An aspartate sits in a loop of the target, a thioesterase from Spirochaetia, placing a negative charge in a site otherwise rich in arginine and lysine. A 75-residue minibinder is modelled against this surface. All structures and changes in binding described here come from computation, not measurement.

The target sequence: MSHSNLEKYPEYMVRIRFPDCDPFGHLNNGRYLDYFITAREEHVQEHYGLNLFGQRFSDQNWVVRQSMVSHLLPARMNDQVCIQTRLIGYSRSSLLVEGIMLDQSKEKVLAVSWVDLRYISLSGGRPVKHEDDLMEIFESVHVPADFHFGLEKNRIRDIRRAQAA

The starting binder: GYVVKTRINGRNLVVEVIDEEDGYTVKVYVLYDEDEGKTYIIVDKDDDEMSPELYAAMLAIALIIVLIFLYYVRR

This is the structural model for those sequences.
Amino acid sequence: MSHSNLEKYPEYMVRIRFPDCDPFGHLNNGRYLDYFITAREEHVQEHYGLNLFGQRFSDQNWVVRQSMVSHLLPARMNDQVCIQTRLIGYSRSSLLVEGIMLDQSKEKVLAVSWVDLRYISLSGGRPVKHEDDLMEIFESVHVPADFHFGLEKNRIRDIRRAQAA
Amino acid sequence: GYVVKTRINGRNLVVEVIDEEDGYTVKVYVLYDEDEGKTYIIVDKDDDEMSPELYAAMLAIALIIVLIFLYYVRR
């Protein structure tokens, strides 16, 4: 498959599970990142052939440098939600991944995440460079966005506008 | 040499300067906050191992582009 055909906007539906919820039946705020990271892990394996638990990434892998979740509307127990992920930034040694959690009809934005990842040698504890084949994937699936930590409100506005269109 | 990528969206600009030899990257964001009516300029350096001289050169290239953009946007 040519890299020009790689999915830029992977998504999947997931049900909010009872053990992840607080006593009022809402997804616990501390569990949102788990849902986003799990979705991205599945998206990169399914769409880009990157198995983060495989032998290739046993020593060189991505670790989270920082993360943010903006909670906009509650995700409720037993709801089906749609989680979309996209690569909004990359460099030789870093990735910036955006996750968008939508209701089942994809009309309402429930939460948005941003995860800044660094490619490292786990044994060496130091940053390393993405191999050329990885950089080719990132270039082909990159979807630039006007986002920086601390200015997420502008990005959320853009996301909501795109959903309403 | 250097590769320079720019992205303009209204009052927003992202400049990315990439060192071709090693792939080090300097990004400069010019982001307009509609709620506050303020423009923020944010510099991201890709790798702490970049020499200060290389960083300064790449940043200078990016800031020239930012200044030109700001001059024309605010006319």
């Amino acid at each position: 498959m040519s890299h020009s055909n790689l999915e830029k906007y992977p998504e999947y539906m997931v049900r909010i599970r009872f053990p992840d919820c607080d006593p009022f039946g809402h997804l616990n705020n501390g569990r949102y990142l788990d849902y986003f990271i799990t979705a991205r892990e599945e998206h990169v394996q399914e769409h880009y052939g990157l198995n983060l638990f495989g032998q290739r990434f046993s020593d060189q892998n991505w670790v989270v440098r920082q993360s943010m979740v903006s909670h906009l509307l509650p995700a409720r127990m037993n709801d089906q939600v749609c989680i979309q992920t996209r690569l909004i930034g990359y460099s030789r040694s870093s990735l910036l991944v955006e996750g968008i959690m939508l209701d089942q009809s994809k009309e309402k934005v429930l939460a948005v995440s941003w995860v800044d990842l660094r490619y490292i040698s786990l044994s060496g504890g130091r940053p390393v460079k993405h191999e050329d084949d990885l950089m080719e994937i990132f270039e082909s699936v990159h979807v630039p966005a006007d986002f920086h930590f601390g200015l997420e409100k502008n990005r959320i506005r853009d996301i909501r506008r795109a959903q309403a269109a | 040499g250097y590769v320079v990528k720019t992205r303009i969206n209204g009052r927003n600009l992202v400049v990315e300067v990439i060192d071709e030899e090693d792939g080090y990257t300097v990004k400069v964001y010019v982001l307009y906050d509609e709620d506050e009516g303020k423009t923020y300029i944010i510099v991201d350096k890709d790798d702490d191992e970049m020499s200060p001289e290389l960083y300064a050169a790449m940043l200078a290239i990016a800031l020239i582009i930012v200044l030109i953009f700001l001059y024309y946007v605010r006319r």

At the start, the binder's Arg7, Asn9 and Asn12 gather around that aspartate, the target's Asp146. Binder strands lie against the target's His148 and Leu151, while acidic binder loops reach the target's Ser91, Lys129, Arg157 and Arg161. Every replacement is in the binder, and each variant is built on and compared with the reference, the best design up to that point.

If Y24D and D46N go into the binder together, is the complex more or less stable? Less stable, by prediction. Tyr24, on the third strand, has no lasting contact with the target, whereas Asp24 forms a salt bridge with the target's Lys129. In a binder loop, Asn46 keeps the backbone hydrogen bond to the target's Arg118 but loses the bond Asp46 makes to Ser91. The blame cannot be divided, but a new salt bridge evidently does not guarantee a gain.

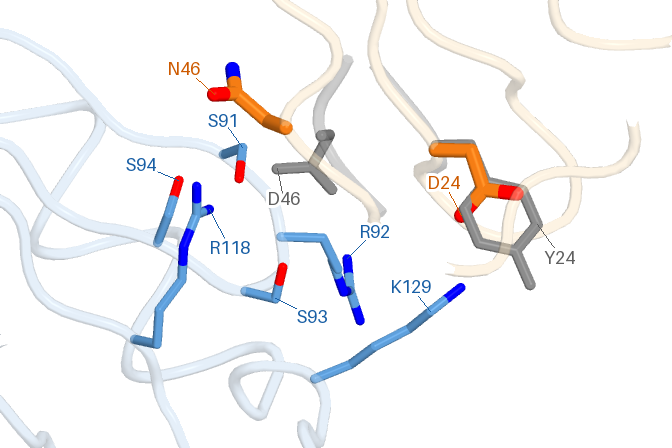
D46N and Y24D near the target's Ser91, Arg118 and Lys129, with old side chains gray, new ones orange and target residues blue. Dashes in these pictures mark polar contacts in a single prediction; the description keeps to bonds found in a majority of the models.

What is the net effect of Y24I with D44L? A large predicted loss in binding. Asp44, on the fourth strand, touches and hydrogen-bonds to the target's His148, and a leucine side chain cannot make such a bond. The variant cannot be placed reliably on the target, however, so its contacts are unknown and either replacement could be responsible.

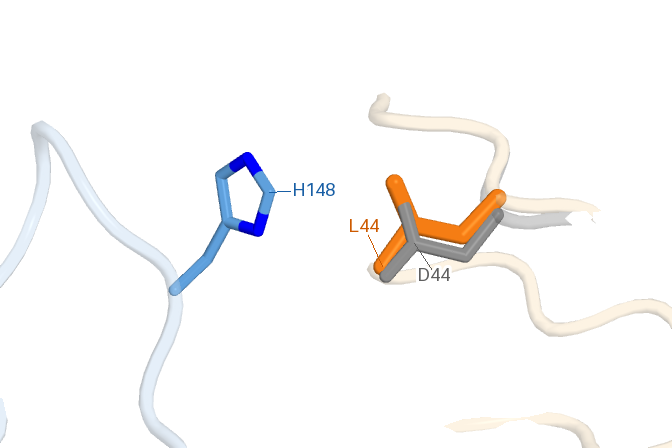
D44L beside the target's His148.

What is the binding outcome of D44E with D46L? A predicted improvement, and this variant becomes the reference. The longer Glu44 still rests against the target's His148, though without the hydrogen bond. Leu46 only brushes the target's Ser91, Ser93, Ser94 and Arg118, while its binder neighbour Asp47 gains a hydrogen bond to Ser93. The loop may settle better this way, but neither replacement can be credited alone.

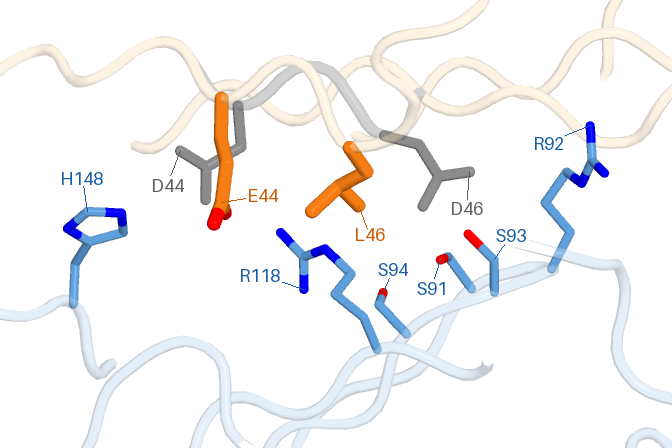
D46L and D44E with the target's Ser91 to Ser94, Arg118 and His148.

Would N12E make the complex more or less stable? The prediction is less stable. Asn12, on the second strand, lies against the target's Asp146 and hydrogen-bonds to it. Glutamate instead brings a negative charge close to that carboxylate, and repulsion is a likely cost. The binder's Tyr32 also loses its backbone bond to the target's Asn154.

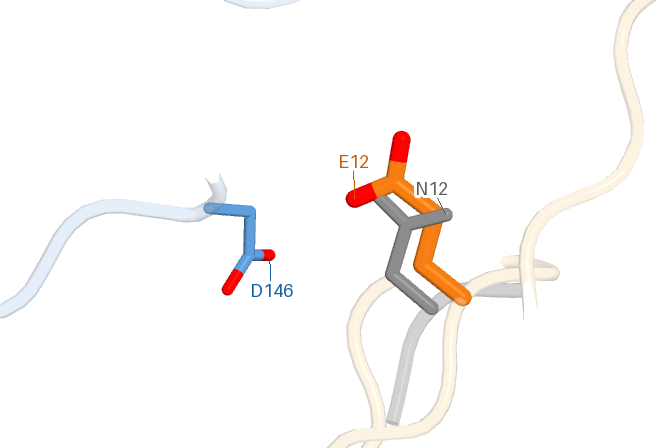
N12E next to the target's Asp146.

How does binding change overall with N9H and N12M? It is predicted to fall sharply. On the first strand, His9 keeps the hydrogen bond that Asn9 makes to the target's Asp146 and adds one to Asp158. Met12 touches Asp146 but offers no hydrogen bond. The binder shifts, separating its Tyr32 from the target's Asn154 and its Tyr40 from Leu151. The pair seems to upset the wider fit.

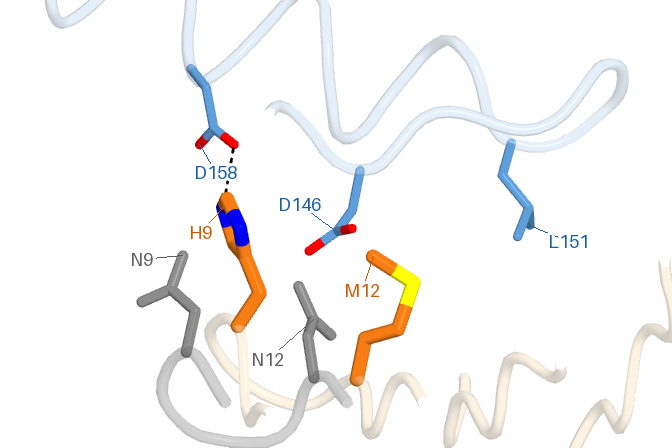
N9H and N12M with the target's Asp146, Leu151 and Asp158.

What comes of E49D? A reduction in predicted binding. Glu49, in a binder loop, leans on the target's Pro127. Aspartate has the same charge but is a carbon shorter, and it leaves the proline and merely grazes the target's Arg92. Lost reach is a plausible cause, although contacts also change elsewhere.

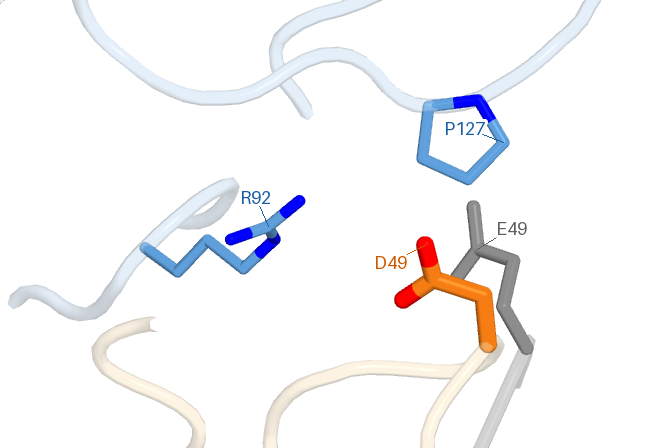
E49D with the target's Arg92 and Pro127.

If E21D accompanies E49D, is the complex more or less stable than the reference? It is modelled as less stable. Binder loop position 21 hardly meets the target's Lys129 with either acid, and Asp49 again gives up the target's Pro127. Since E49D loses on its own, the most this shows is that E21D does not rescue it.

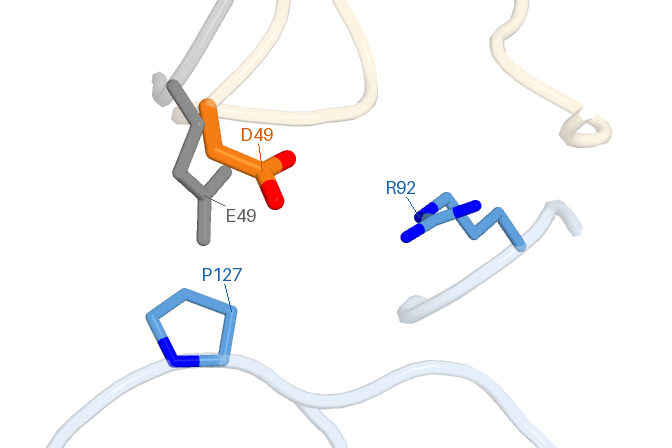
E49D, from the paired variant, with the target's Arg92 and Pro127.

What is the net effect of T6E? A predicted gain, so Glu6 joins the reference. Neither threonine nor glutamate at this first-strand position holds a contact with the target. Next door, the binder's Arg7 gains a hydrogen bond to the backbone of the target's Ala145. The benefit may be indirect, as the contacts of position 6 do not explain it.

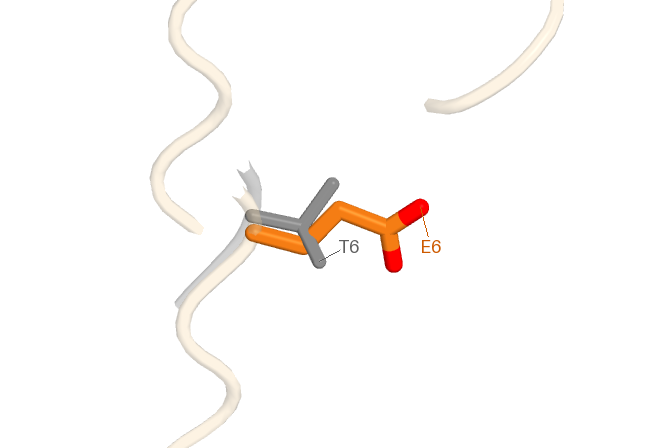
T6E, with no target residue near enough to be drawn.

What does D47N do to binding? It brings a large predicted reduction. Asp47, in a binder loop, hydrogen-bonds to the target's Ser91 and Ser93 and to the backbone of Ser93. Asparagine is almost the same size, yet it loses these bonds and only skims Ser93. A carboxylate accepts hydrogen bonds through both oxygens, which probably suits this cluster of hydroxyl and backbone donors better than an amide does.

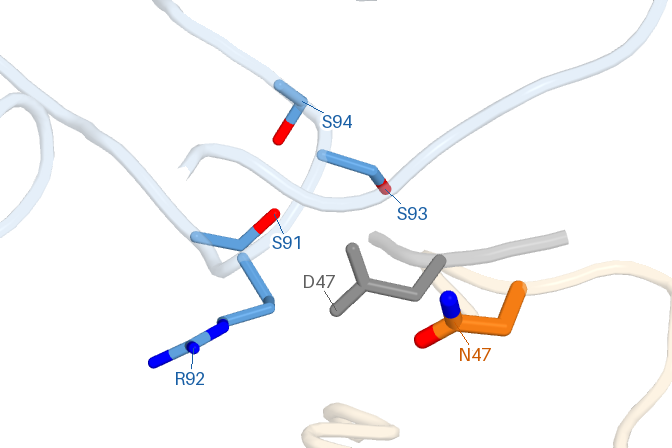
D47N against the target's Ser91, Arg92, Ser93 and Ser94.

With L31F in the binder, is the complex more or less stable? Much less stable, in the model. Leu31, on the third strand, fits against the target's Asp146 and Leu151. Phenylalanine touches these and also Phe147 and His148, but the binder's Glu34 loses its salt bridge to the target's Arg157. The ring may be too bulky here, reaching more residues at the expense of the surrounding fit.

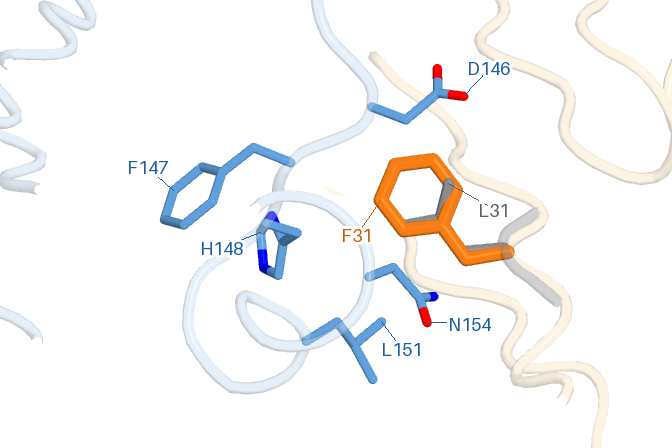
L31F among the target's Asp146, Phe147, His148, Leu151 and Asn154.

On balance, what does E34Y do? It has essentially no predicted effect, and the reference stays. Glu34, in a binder loop, forms salt bridges with Arg157 and Arg161 on a target helix. Tyrosine trades them for contact with the target's Asn154. Either that contact compensates or the bridges are worth little, as is common for charges exposed to water.

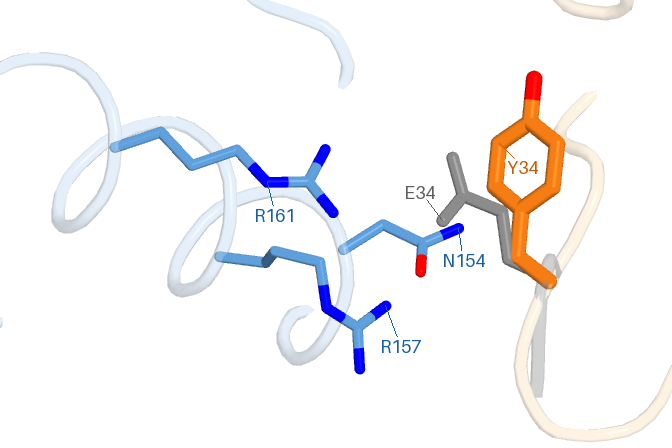
E34Y with the target's Asn154, Arg157 and Arg161.

What is the outcome of N12H? Predicted binding weakens. Histidine preserves the hydrogen bond and contact that Asn12 has with the target's Asp146, and also reaches Asn154. However, the binder's Asn9 loses its own bond to Asp146, and its Tyr29 parts from the target's His148. The compact asparagine appears to share this space with its neighbours more easily.

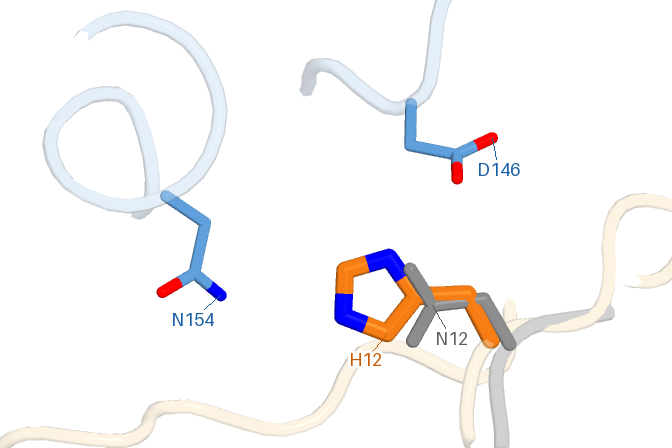
N12H with the target's Asp146 and Asn154.

Does L46F leave the complex more or less stable? Less stable, according to the prediction. Both side chains sit against the target's Ser91. The binder's Asp47 and Glu49 gain salt bridges to the target's Arg92, but its Arg7 loses hold of Ala145 and its Asp22 loses close contact with Lys129. The larger ring may favor one patch while disturbing others.

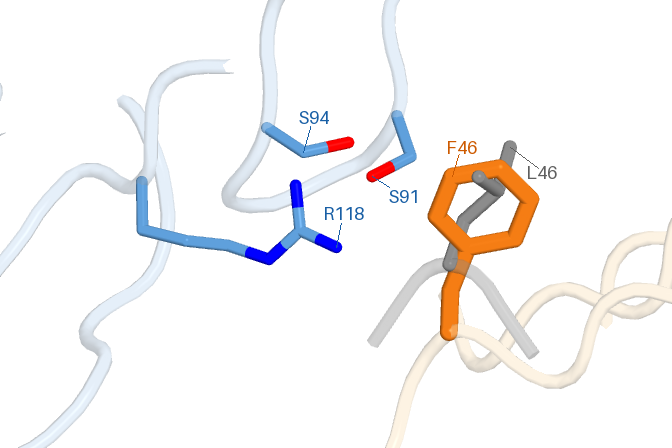
L46F with the target's Ser91, Ser94 and Arg118.

What is the net result of Y24H with E34Y? A predicted loss. In the current reference, Tyr24 rests on the target's Lys129, a contact histidine does not maintain. Tyr34 again exchanges salt bridges for the target's Asn154, and the binder's Asp47 loses bonds to Ser91 and the Ser93 backbone. Because E34Y alone is neutral, Y24H is the likelier cause.

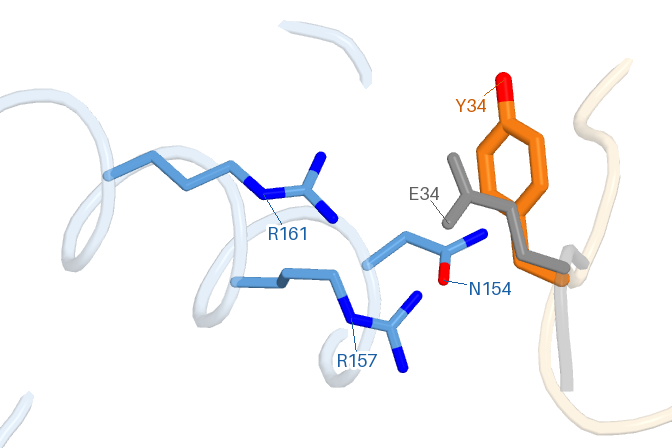
E34Y, from the paired variant, with the target's Asn154, Arg157 and Arg161.

How does Y40F affect binding? There is no meaningful predicted shift, so Tyr40 stays. Either ring at this fourth-strand position lies against the target's Leu151, which suggests that the nonpolar surface does the work and the hydroxyl is dispensable. A new salt bridge from the binder's Asp48 to the target's Arg65 brings no evident benefit.

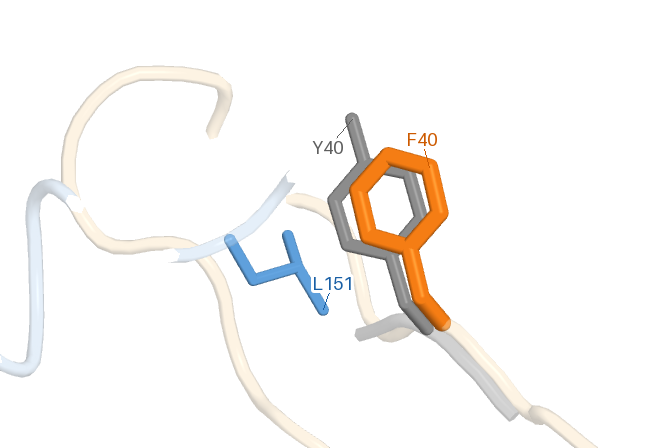
Y40F beside the target's Leu151.

If Y29N goes in, is the complex more or less stable? It is predicted to be more stable, and Asn29 is carried forward. Tyr29, on the third strand, presses against the target's His148, whereas asparagine only lightly meets Phe147. The binder's Glu44 now hydrogen-bonds to His148, and the backbone of its Leu46 bonds to the target's Ser91 and Ser94. Removing the ring plausibly gives these residues room to settle.

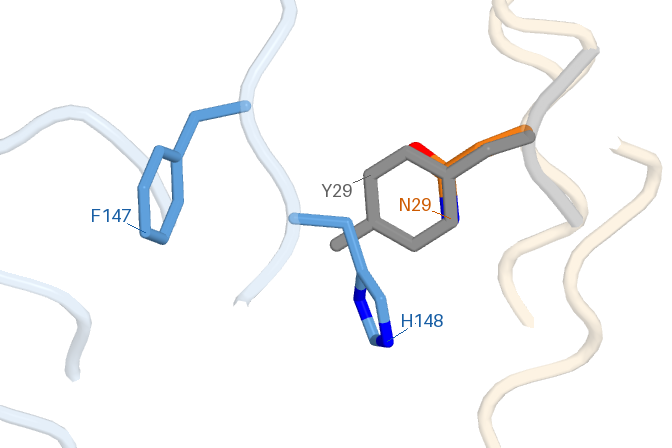
Y29N with the target's Phe147 and His148.

What is the net effect of Y24D by itself? A loss in predicted binding. Tyr24 now lies against both Arg92 and Lys129 of the target, while aspartate scarcely reaches the lysine. The binder's Leu46 also loses its backbone bonds to the target's Ser91 and Ser94. A broad ring seems to serve these long, positive side chains better than a short acid, perhaps also steadying the nearby binder loops.

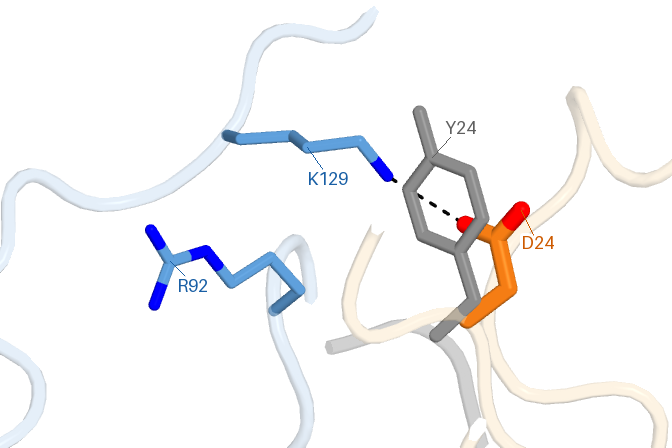
Y24D with the target's Arg92 and Lys129.

What is the binding outcome of N12H with D47Y? A large predicted reduction. The pair removes Asn12 from the target's Asp146 and takes away the carboxylate that bonds to the target's loop from Ser91 to Ser93. No trustworthy arrangement of the complex emerges, so the new contacts cannot be read. The loss agrees with earlier variants at both positions, without isolating D47Y.

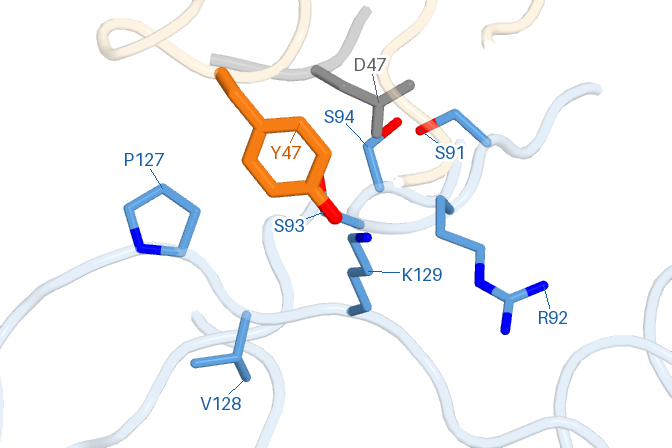
D47Y near the target's Ser91 to Ser94 and Pro127 to Lys129.

The best design overall carries T6E, Y29N, D44E and D46L. It is predicted to bind far better than the start, and its interface is modelled with confidence.

The final binder: GYVVKERINGRNLVVEVIDEEDGYTVKVNVLYDEDEGKTYIIVEKLDDEMSPELYAAMLAIALIIVLIFLYYVRR

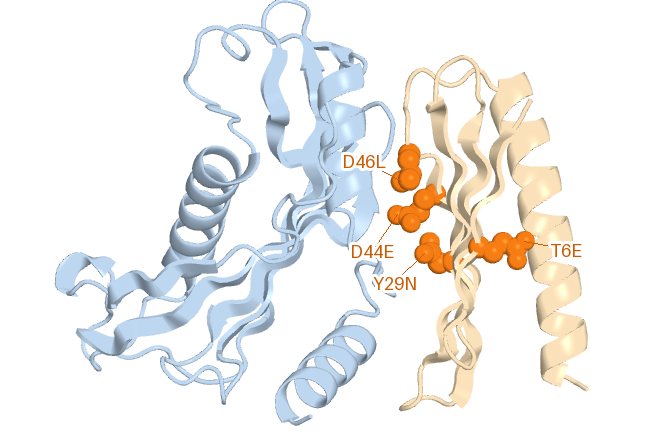
The whole final complex, with the target pale blue, the binder pale orange and side chains that differ from the start as orange spheres.

The predictions favor compact hydrogen-bond donors around the target's Asp146, with binder Asn9 and Asn12 alongside the salt bridge from Arg7. At the target's loop from Ser91 to Ser94, they favor a carboxylate at binder position 47, with leucine over phenylalanine at 46. Against the target's Leu151, they favor leucine at binder position 31 and accept tyrosine or phenylalanine at 40. Near the target's His148, the preferred arrangement is a small Asn29 with a hydrogen-bonding Glu44.

At the edges, the modelled interface prefers the binder's Tyr24 against the target's Arg92 and Lys129, the reach of glutamate at binder position 49, and glutamate at 6 for less clear reasons. Position 34 tolerates tyrosine in place of its acid. The things to avoid, by these predictions, are a negative charge facing Asp146, loss of the charge at 47, and extra bulk at 12, 31 or 46. Added contacts and salt bridges are no gain in themselves when the rest of the interface gives way.